The target is a DUF3368 domain-containing protein from unclassified Methanosarcinales, possibly just one domain of it.

Target sequence: MIIILADTSALISLEIKGLVGLASKFIRFIIPAAVYEELGDIARFEDVHGRSATDLLGLVRSGVITVKSASAMPEHLKNIDTGEAEILSLVASCNCDYIITDDVRALPYMRSVAETKVLTSAFVIRLLYDTGSLSREDALNSVKEIAISRDWYGGVLEIIAYKYFNDES

Starting binder, a nanobody (VHH) numbered sequentially along its chain: EVQLLESGGGLVQPGGSLRLSCAASGRTFSIIIMAWFRQAPGKERELVSEITSRGFTLYADSVKGRFTISRDNSKNTLYLQMNSLKPEDTAVYYCNALAEGPADSTNYWGQGTLVTVSS

Predicted structure:
């Protein structure tokens, strides 16, 4: 079982295509309480992100996603989002294999300070393809639909996502 | 383990009020989220309201403005103040606690308390 510490941005991306439940066969997702609260705020809206957040809250309730309490916040973490800062605070107390985030503002900083490898939601999509849970076509369609919904056009997240599949086309 | 005991259910007329209580005992320090769910006959259990240990609250649209969730951390007690009750609020109300374990989060449930709003 792969253990992944995830933020709000990455989970919303994955759940646009309903992938978190599917990935839970191989992945234990962990979030801090701040990420759970952010999902609750997003769930108030009646758009695709709000519906994804509602589904994710249900996955927490069903035990698919694990919530853990974050420790006191170190001073050097105060210049990024609270949810992502709580993720970095949890790293010391969890035996996580990976961290995932789709927040391009936080990604370089998290990579510079975390001992655990920091990846994007695209890693989970590639893993679903590698394990046979998604066909190559379905994985690429998922990347495309997420990129449209999250407005990744021409940005680093779209580039990273398609690189996972470039060598196989 | 966490044990949850609800009280405060009963029969009330439309427009009336009730206050539900849920006493938590056991490993209460591990509780991250407490919630009220309800289940009407023939329907699936639904979230009514929740409150985190940090005080963040969330309400179902059907109860916003009428119901208020609160907790008293010194007594490990969760409350649901239900005002302007309607016949559609008739259900068994369940207390829920989501607690942090060593590997996973665990849901604990109370036995439920019946709320009947007579039409």
């Amino acid at each position: 079982m792969i253990i992944i510490l995830a933020d709000t941005s990455a989970l919303i991306s994955l759940e646009i295509k309903g992938l978190v439940g599917l990935a839970s066969k191989f992945i234990r997702f962990i979030i801090p309480a701040a990420v759970y609260e952010e999902l609750g705020d997003i769930a108030r809206f009646e758009d695709v992100h709000g519906r994804s957040a509602t589904d994710l809250l249900g996955l927490v309730r069903s035990g698919v996603i694990t919530v853990k309490s974050a420790s006191a916040m170190p001073e050097h973490l105060k210049n990024i989002d609270t949810g992502e800062a709580e993720i970095l605070s949890l790293v010391a107390s969890c035996n996580c294999d990976y961290i995932i985030t789709d927040d391009v503002r936080a990604l370089p900083y998290m990579r510079s300070v975390a001992e655990t490898k920091v990846l994007t939601s695209a890693f989970v999509i590639r893993l679903l393809y590698d394990t046979g849970s998604l066909s190559r076509e379905d994985a690429l369609n998922s990347v495309k639909e997420i990129a449209i919904s999250r407005d990744w056009y021409g940005g680093v997240l779209e580039i990273i996502a398609y690189k996972y599949f470039n060598d196989e086309s | 383990e966490v044990q949850l005991l609800e009280s405060g259910g009963g029969l009330v007329q439309p427009g009336g009020s009730l206050r539900l209580s849920c006493a938590a005992s056991g490993r209460t320090f591990s509780i991250i989220i407490m919630a009220w769910f309800r289940q009407a006959p023939g329907k699936e259990r639904e979230l009514v309201s929740e409150i985190t240990s940090r005080g963040f609250t969330l309400y179902a649209d059907s109860v916003k403005g009428r119901f208020t969730i609160s907790r008293d951390n010194s007594k490990n007690t969760l409350y649901l103040q239900m005002n302007s009750l309607k016949p559609e609020d008739t259900a068994v109300y369940y207390c829920n606690a989501l607690a942090e374990g060593p590997a996973d989060s665990t849901n604990y449930w109370g036995q439920g308390t019946l709320v009947t709003v007579s039409s």

All structures and binding changes here are computed, not measured, and reflect how a prediction rates each variant's interface.

## Variant 1: positions 32, 58 and 103

The predicted interaction between the target and the variant carrying p.Ile32Ser, p.Leu58Ile and p.Ala103Pro suffers badly. In the parent sequence, meaning the best design so far, Ile32 in CDR1 packs against target Val67, Leu58 in CDR2 rests on target Gly40, and Ala103 in CDR3 only grazes target Thr66 and Lys68.

The variant cannot be placed on the target reliably, so there are no new contacts to inspect. Serine removes hydrophobic surface, isoleucine moves a branch closer to the backbone, and proline constrains a loop. Any of these could be responsible, and none is kept.

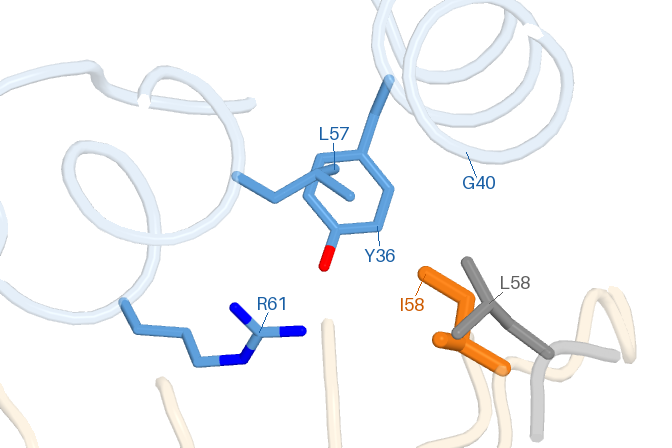
Binder p.Leu58Ile near target Tyr36, Gly40, Leu57 and Arg61, with the old side chain in gray, the new one in orange and target residues in blue. Here and below, any dashes link polar atoms that lie close in one sampled model; the text follows the consensus of the predictions, so the two can differ.

## Variant 2: position 32

Here's the takeaway for p.Ile32Leu: predicted binding improves. Ile32 packs only against target Val67, whereas Leu32 also reaches Lys68 and Ser69. The two side chains are equally large and similarly hydrophobic, but leucine branches farther from the backbone, which probably fits this stretch of the target better. This variant becomes the parent sequence.

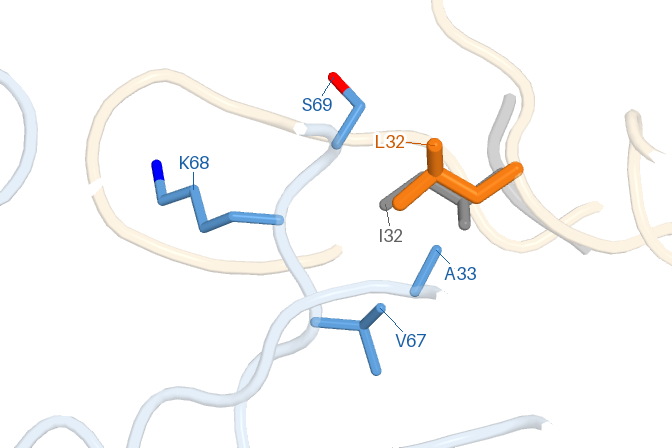
Binder p.Ile32Leu with target Ala33, Val67, Lys68 and Ser69.

## Variant 3: positions 32, 57 and 103

After p.Leu32Pro, p.Thr57His and p.Ala103Gln, modelled binding is worse than that of the parent sequence. Pro32 still packs against target Val67 but gives up Lys68 and Ser69. In CDR2, the backbone of Thr57 hydrogen-bonds to target Arg44, while His57 hardly meets that residue. Gln103 stays at the fringe of the interface, as alanine does.

A new hydrogen bond from binder Ser30 to target Ser69 apparently does not make up for the losses, though the cost cannot be assigned to one substitution. The parent sequence stays.

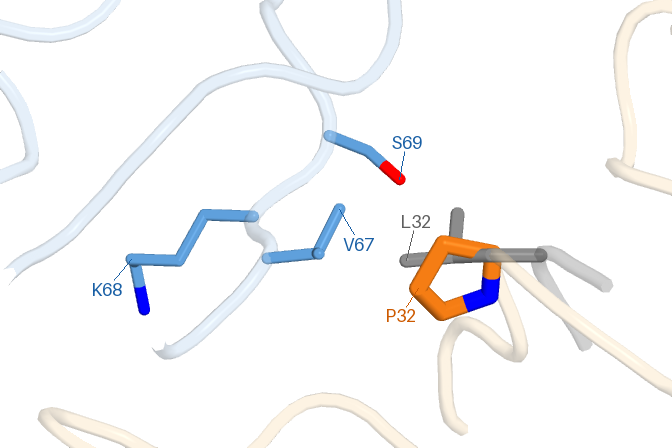
Binder p.Leu32Pro with target Val67, Lys68 and Ser69.

## Variant 4: positions 54, 96 and 104

With p.Arg54His, p.Asn96Tyr and p.Asp104Gly, the binder's predicted hold on the target loosens. Arg54 in CDR2 forms salt bridges with target Glu37 and Glu86. His54, shorter and mostly uncharged, offers only a hydrogen bond to Glu37 and packing against it and Tyr36. In CDR3, Gly104 loses the salt bridge between Asp104 and target Arg28. Tyr96 trades the hydrogen bond from Asn96 to target Arg61 for packing and a bond to that residue's backbone.

The binder also shifts: Leu32 leaves target Lys68 and Ser69 for Tyr36, and binder Glu50 loses its hydrogen bond to Tyr36. The lost charge pairs are a plausible cause, but the changes cannot be separated. All are dropped.

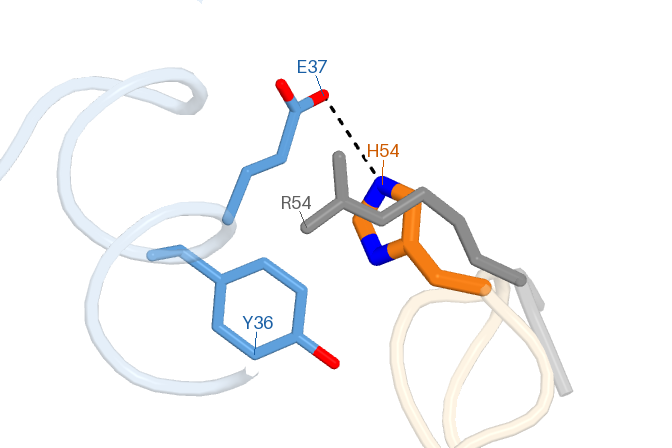
Binder p.Arg54His with target Tyr36 and Glu37, the old binder superimposed on the new pose.

## Variant 5: position 52

The predicted affinity class for p.Thr52Phe is severely compromised. Thr52 in CDR2 packs against target Tyr36 and Glu37 and hydrogen-bonds to Glu37. With phenylalanine, no dependable pose emerges. The ring has no hydroxyl for that bond and may be too bulky among its present neighbours, binder Ile33 and Phe56. The parent sequence keeps Thr52.

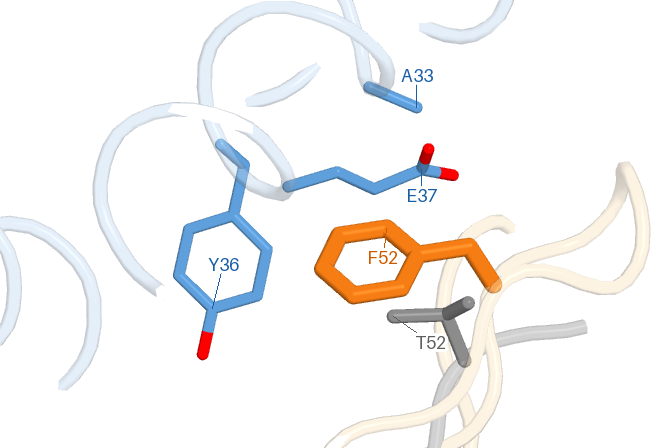
Binder p.Thr52Phe near target Ala33, Tyr36 and Glu37.

## Variant 6: position 107

The modelled interaction between the target and the p.Asn107Gln variant benefits. Both amides at this CDR3 position hydrogen-bond to the backbone of target Arg61, so the contacts do not explain the gain. Glutamine's extra methylene may allow a more comfortable geometry. Gln107 joins Leu32 in the parent sequence.

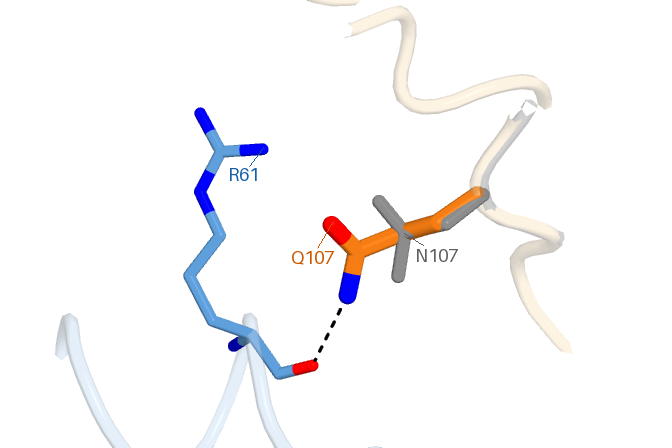
Binder p.Asn107Gln with target Arg61.

## Variant 7: positions 52, 58 and 103

The takeaway for p.Thr52Leu, p.Leu58Lys and p.Ala103Asp is that predicted binding deteriorates sharply. No trustworthy pose is found, so only the old contacts offer clues. Leucine cannot reproduce the hydrogen bond from Thr52 to target Glu37, and lysine brings a charge to where Leu58 lies against target Gly40. Aspartate replaces an alanine that merely brushes target Arg28, Thr66 and Lys68. The CDR2 changes are the likelier causes, although neither is tested alone. The parent sequence is unchanged.

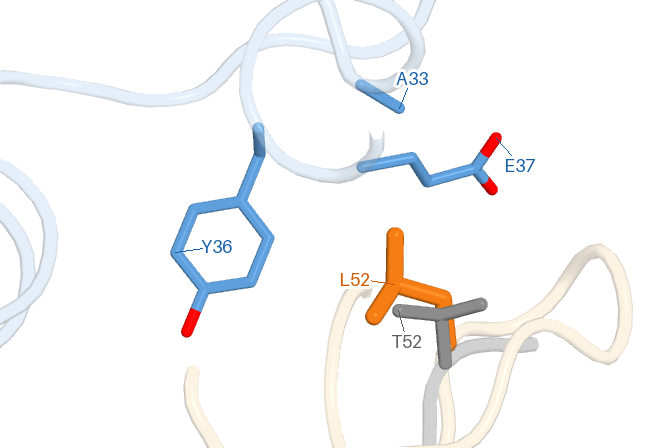
Binder p.Thr52Leu near target Ala33, Tyr36 and Glu37.

## Variant 8: position 52

When p.Thr52Phe is made in the Gln107 background, computed binding is far worse than that of the parent sequence. Once more, Thr52's packing and hydrogen bond at target Tyr36 and Glu37 give way to a complex that cannot be modelled with confidence. Gln107 lies in another loop and presumably does nothing to make room for the ring. The substitution is set aside.

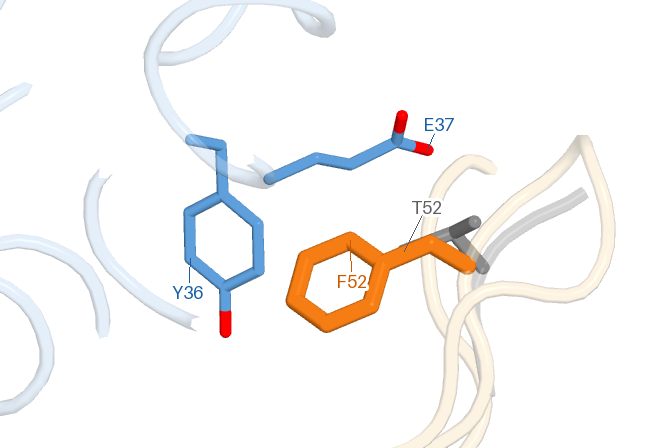
Binder p.Thr52Phe with target Tyr36 and Glu37, the variant superimposed on the earlier design's pose.

## Variant 9: position 54

With p.Arg54Gly, the expected hold on the target loosens drastically. Arg54 packs against target Ala34 and pairs with the acidic Glu37 and Glu86. Glycine has no side chain to do either, and the variant has no reliable pose. In this parent sequence, CDR2 seems to depend on those salt bridges as an anchor, and Arg54 stays.

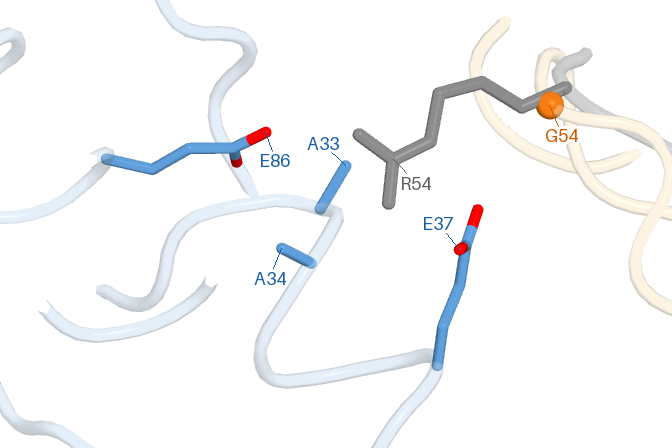
Binder p.Arg54Gly near target Ala33, Ala34, Glu37 and Glu86.

## Variant 10: positions 33, 52 and 56

For p.Ile33Ser, p.Thr52Phe and p.Phe56Thr together, the predicted affinity class is improved. Ser33 in CDR1 keeps isoleucine's packing against target Tyr36 and adds a hydrogen bond to it. Phe52 loses threonine's bond to target Glu37 but spreads across Tyr36, Glu37, Gly40 and Leu57. Thr56 gives up the old ring's contact with target Glu37 and Gly40, while still touching Asp41 and now hydrogen-bonding to it.

Nearby, the backbone of binder Ser53 bonds to Glu37, and Arg54 no longer forms a salt bridge there. Binder Ser105 also loses its bond to the backbone of target Val67.

Phe52 is very costly alone, so its smaller neighbours probably make room for it, letting it take over the Gly40 surface from Phe56. The credit belongs to the combination, and all three substitutions enter the parent sequence.

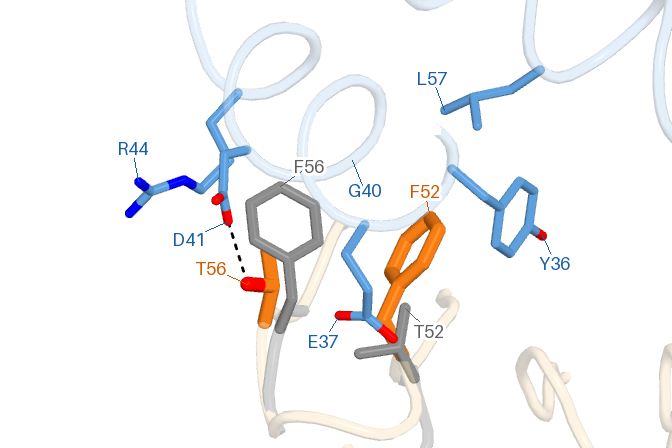
Binder p.Thr52Phe and p.Phe56Thr with target Tyr36, Glu37, Gly40, Asp41, Arg44 and Leu57, the old binder superimposed on the new pose.

## Variant 11: position 54

The predicted interaction between the target and the p.Arg54Gly variant of this new parent sequence is essentially unaffected. Arg54 now only packs against target Glu37 and bonds to it through the backbone, and glycine keeps that bond. Binder Ser53 loses its bond to Glu37, but the backbones of binder Gly55 and Thr56 and the Thr56 hydroxyl gain bonds to it.

The contrast with variant 9 suggests that the arginine matters only while the loop relies on its salt bridges. With no clear gain, the parent sequence stands.

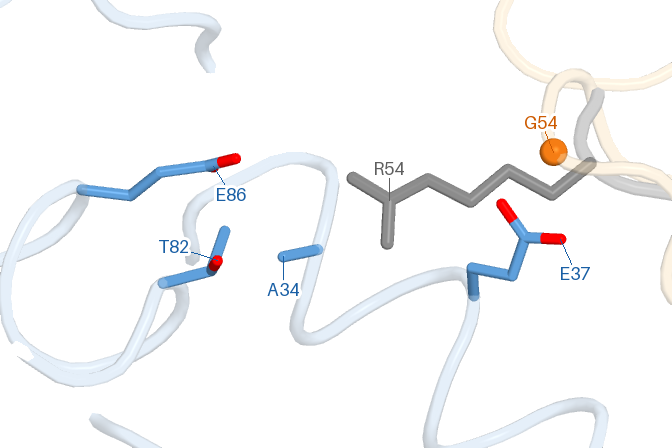
Binder p.Arg54Gly with target Ala34, Glu37, Thr82 and Glu86.

## Variant 12: positions 58, 98 and 105

Here's the takeaway for p.Leu58Tyr, p.Leu98Phe and p.Ser105Asn: modelled binding deteriorates steeply. Leu58 packs against target Gly40, Ala43 and Arg44, whereas Tyr58 retains only Ala43. In CDR3, Phe98 extends leucine's contact with target Tyr36 to Val60 and Arg61, and Asn105, like serine, only skims the target near Val67.

Binder Ser33 also loses its hold on Tyr36, and binder Ser53 its bond to Glu37. A bulky tyrosine may unseat CDR2, though this variant alone cannot establish that. Nothing is carried forward.

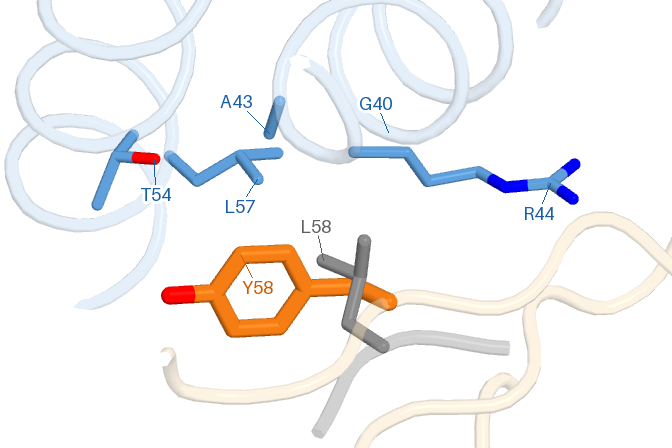
Binder p.Leu58Tyr with target Gly40, Ala43, Arg44, Thr54 and Leu57.

## Variant 13: positions 54, 98 and 105

After p.Arg54Gly, p.Leu98Phe and p.Ser105Asn, predicted binding is better than that of the parent sequence. Phe98 again spans target Tyr36, Val60 and Arg61, a surface of aromatic and aliphatic groups that suits a broad ring. This time Asn105 packs against target Val67 and hydrogen-bonds to its backbone. Gly54 brings the same rearrangement around target Glu37 as in variant 11, while binder Pro102 loses a backbone bond to target Lys68.

Since Gly54 alone is neutral, the gain probably involves the CDR3 pair, whose members are not tested separately. That also casts suspicion on Tyr58 in variant 12, although the two variants differ at position 54 too. This variant becomes the parent sequence.

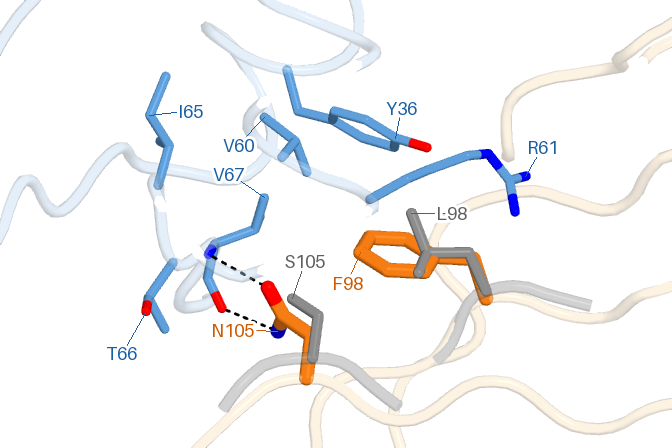
Binder p.Leu98Phe and p.Ser105Asn with target Tyr36, Val60, Arg61, Ile65, Thr66 and Val67.

## Variant 14: position 55

With p.Gly55Ser, the computed hold on the target is about the same. Either residue at this CDR2 position hydrogen-bonds to target Glu37 through its backbone, and the added hydroxyl finds no partner on the target. A small side chain thus appears tolerated but unhelpful, and Gly55 remains.

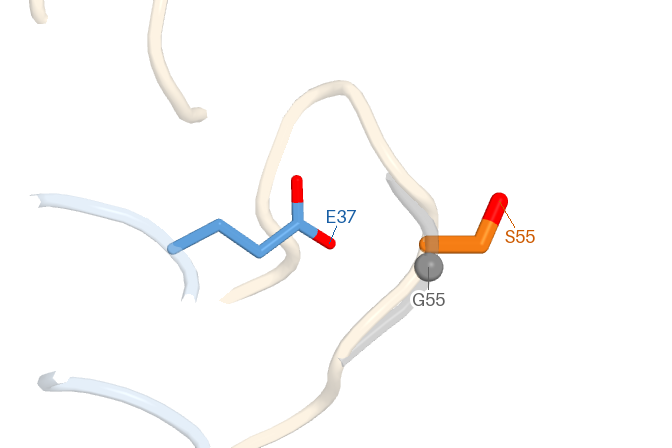
Binder p.Gly55Ser with target Glu37.

## Variant 15: positions 32, 54 and 58

The predicted affinity class for p.Leu32Gly, p.Gly54Arg and p.Leu58Thr is heavily compromised. Gly32 gives up leucine's packing against target Tyr36 and Val67. Thr58 makes only glancing contact, where Leu58 packs against target Ala43 and Arg44.

Arg54 forms salt bridges with target Glu37 and Asp41, but the backbone bonds from binder positions 54 to 56 to Glu37 disappear. New hydrogen bonds from binder Ser33 and Ser53 do not rescue the variant. Because arginine and glycine perform alike in variant 11, removing the leucines is the likelier cause. The parent sequence is retained.

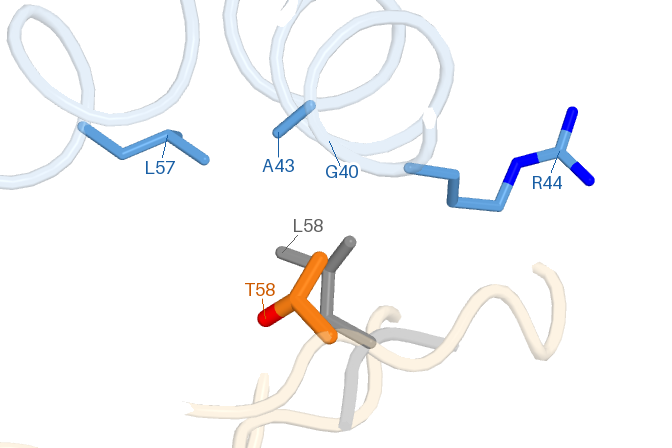
Binder p.Leu58Thr with target Gly40, Ala43, Arg44 and Leu57.

## What this target wants from a binder

The best design overall is variant 13: EVQLLESGGGLVQPGGSLRLSCAASGRTFSILSMAWFRQAPGKERELVSEIFSGGTTLYADSVKGRFTISRDNSKNTLYLQMNSLKPEDTAVYYCNAFAEGPADNTQYWGQGTLVTVSS

It carries p.Ile32Leu, p.Ile33Ser, p.Thr52Phe, p.Arg54Gly, p.Phe56Thr, p.Leu98Phe, p.Ser105Asn and p.Asn107Gln. Its interface is modelled with confidence, and its predicted binding is far better than that of the starting nanobody.

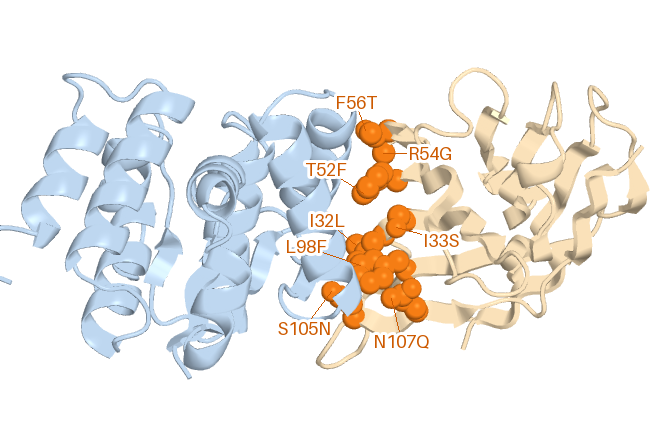
The final complex, with the target in pale blue, the binder in pale orange and side chains that differ from the start as orange spheres.

The predictions favor hydrophobic coverage of the target's helical surface around Tyr36. Binder Phe52 reaches from there to Gly40 and Leu57, Phe98 to Val60 and Arg61, and Leu32 to Val67 on a strand. Binder Leu58 covers target Ala43 and Arg44.

They also favor well-placed polar partners. Binder Ser33 and Glu50 hydrogen-bond to target Tyr36. Target Glu37 takes backbone bonds from binder Gly54, Gly55 and Thr56, whose hydroxyl serves both Glu37 and Asp41. Target Arg61 is held by a salt bridge from binder Glu50, packing from framework Phe37, and hydrogen bonds from the amides Asn96 and Gln107. Binder Asn105 and Glu100 bond to the target backbone at Val67 and Ser69. Framework Asp61 sits near the like-charged target Glu46, a possible repulsion that remains untested.

The predictions argue against a large residue at binder position 52 while Ile33 and Phe56 remain, and against removing Arg54 while its salt bridges anchor the loop. Every variant that replaces Leu58, or puts serine, proline or glycine at position 32, also fares worse, though always alongside other substitutions. Above all, they favor judging each side chain together with its neighbours.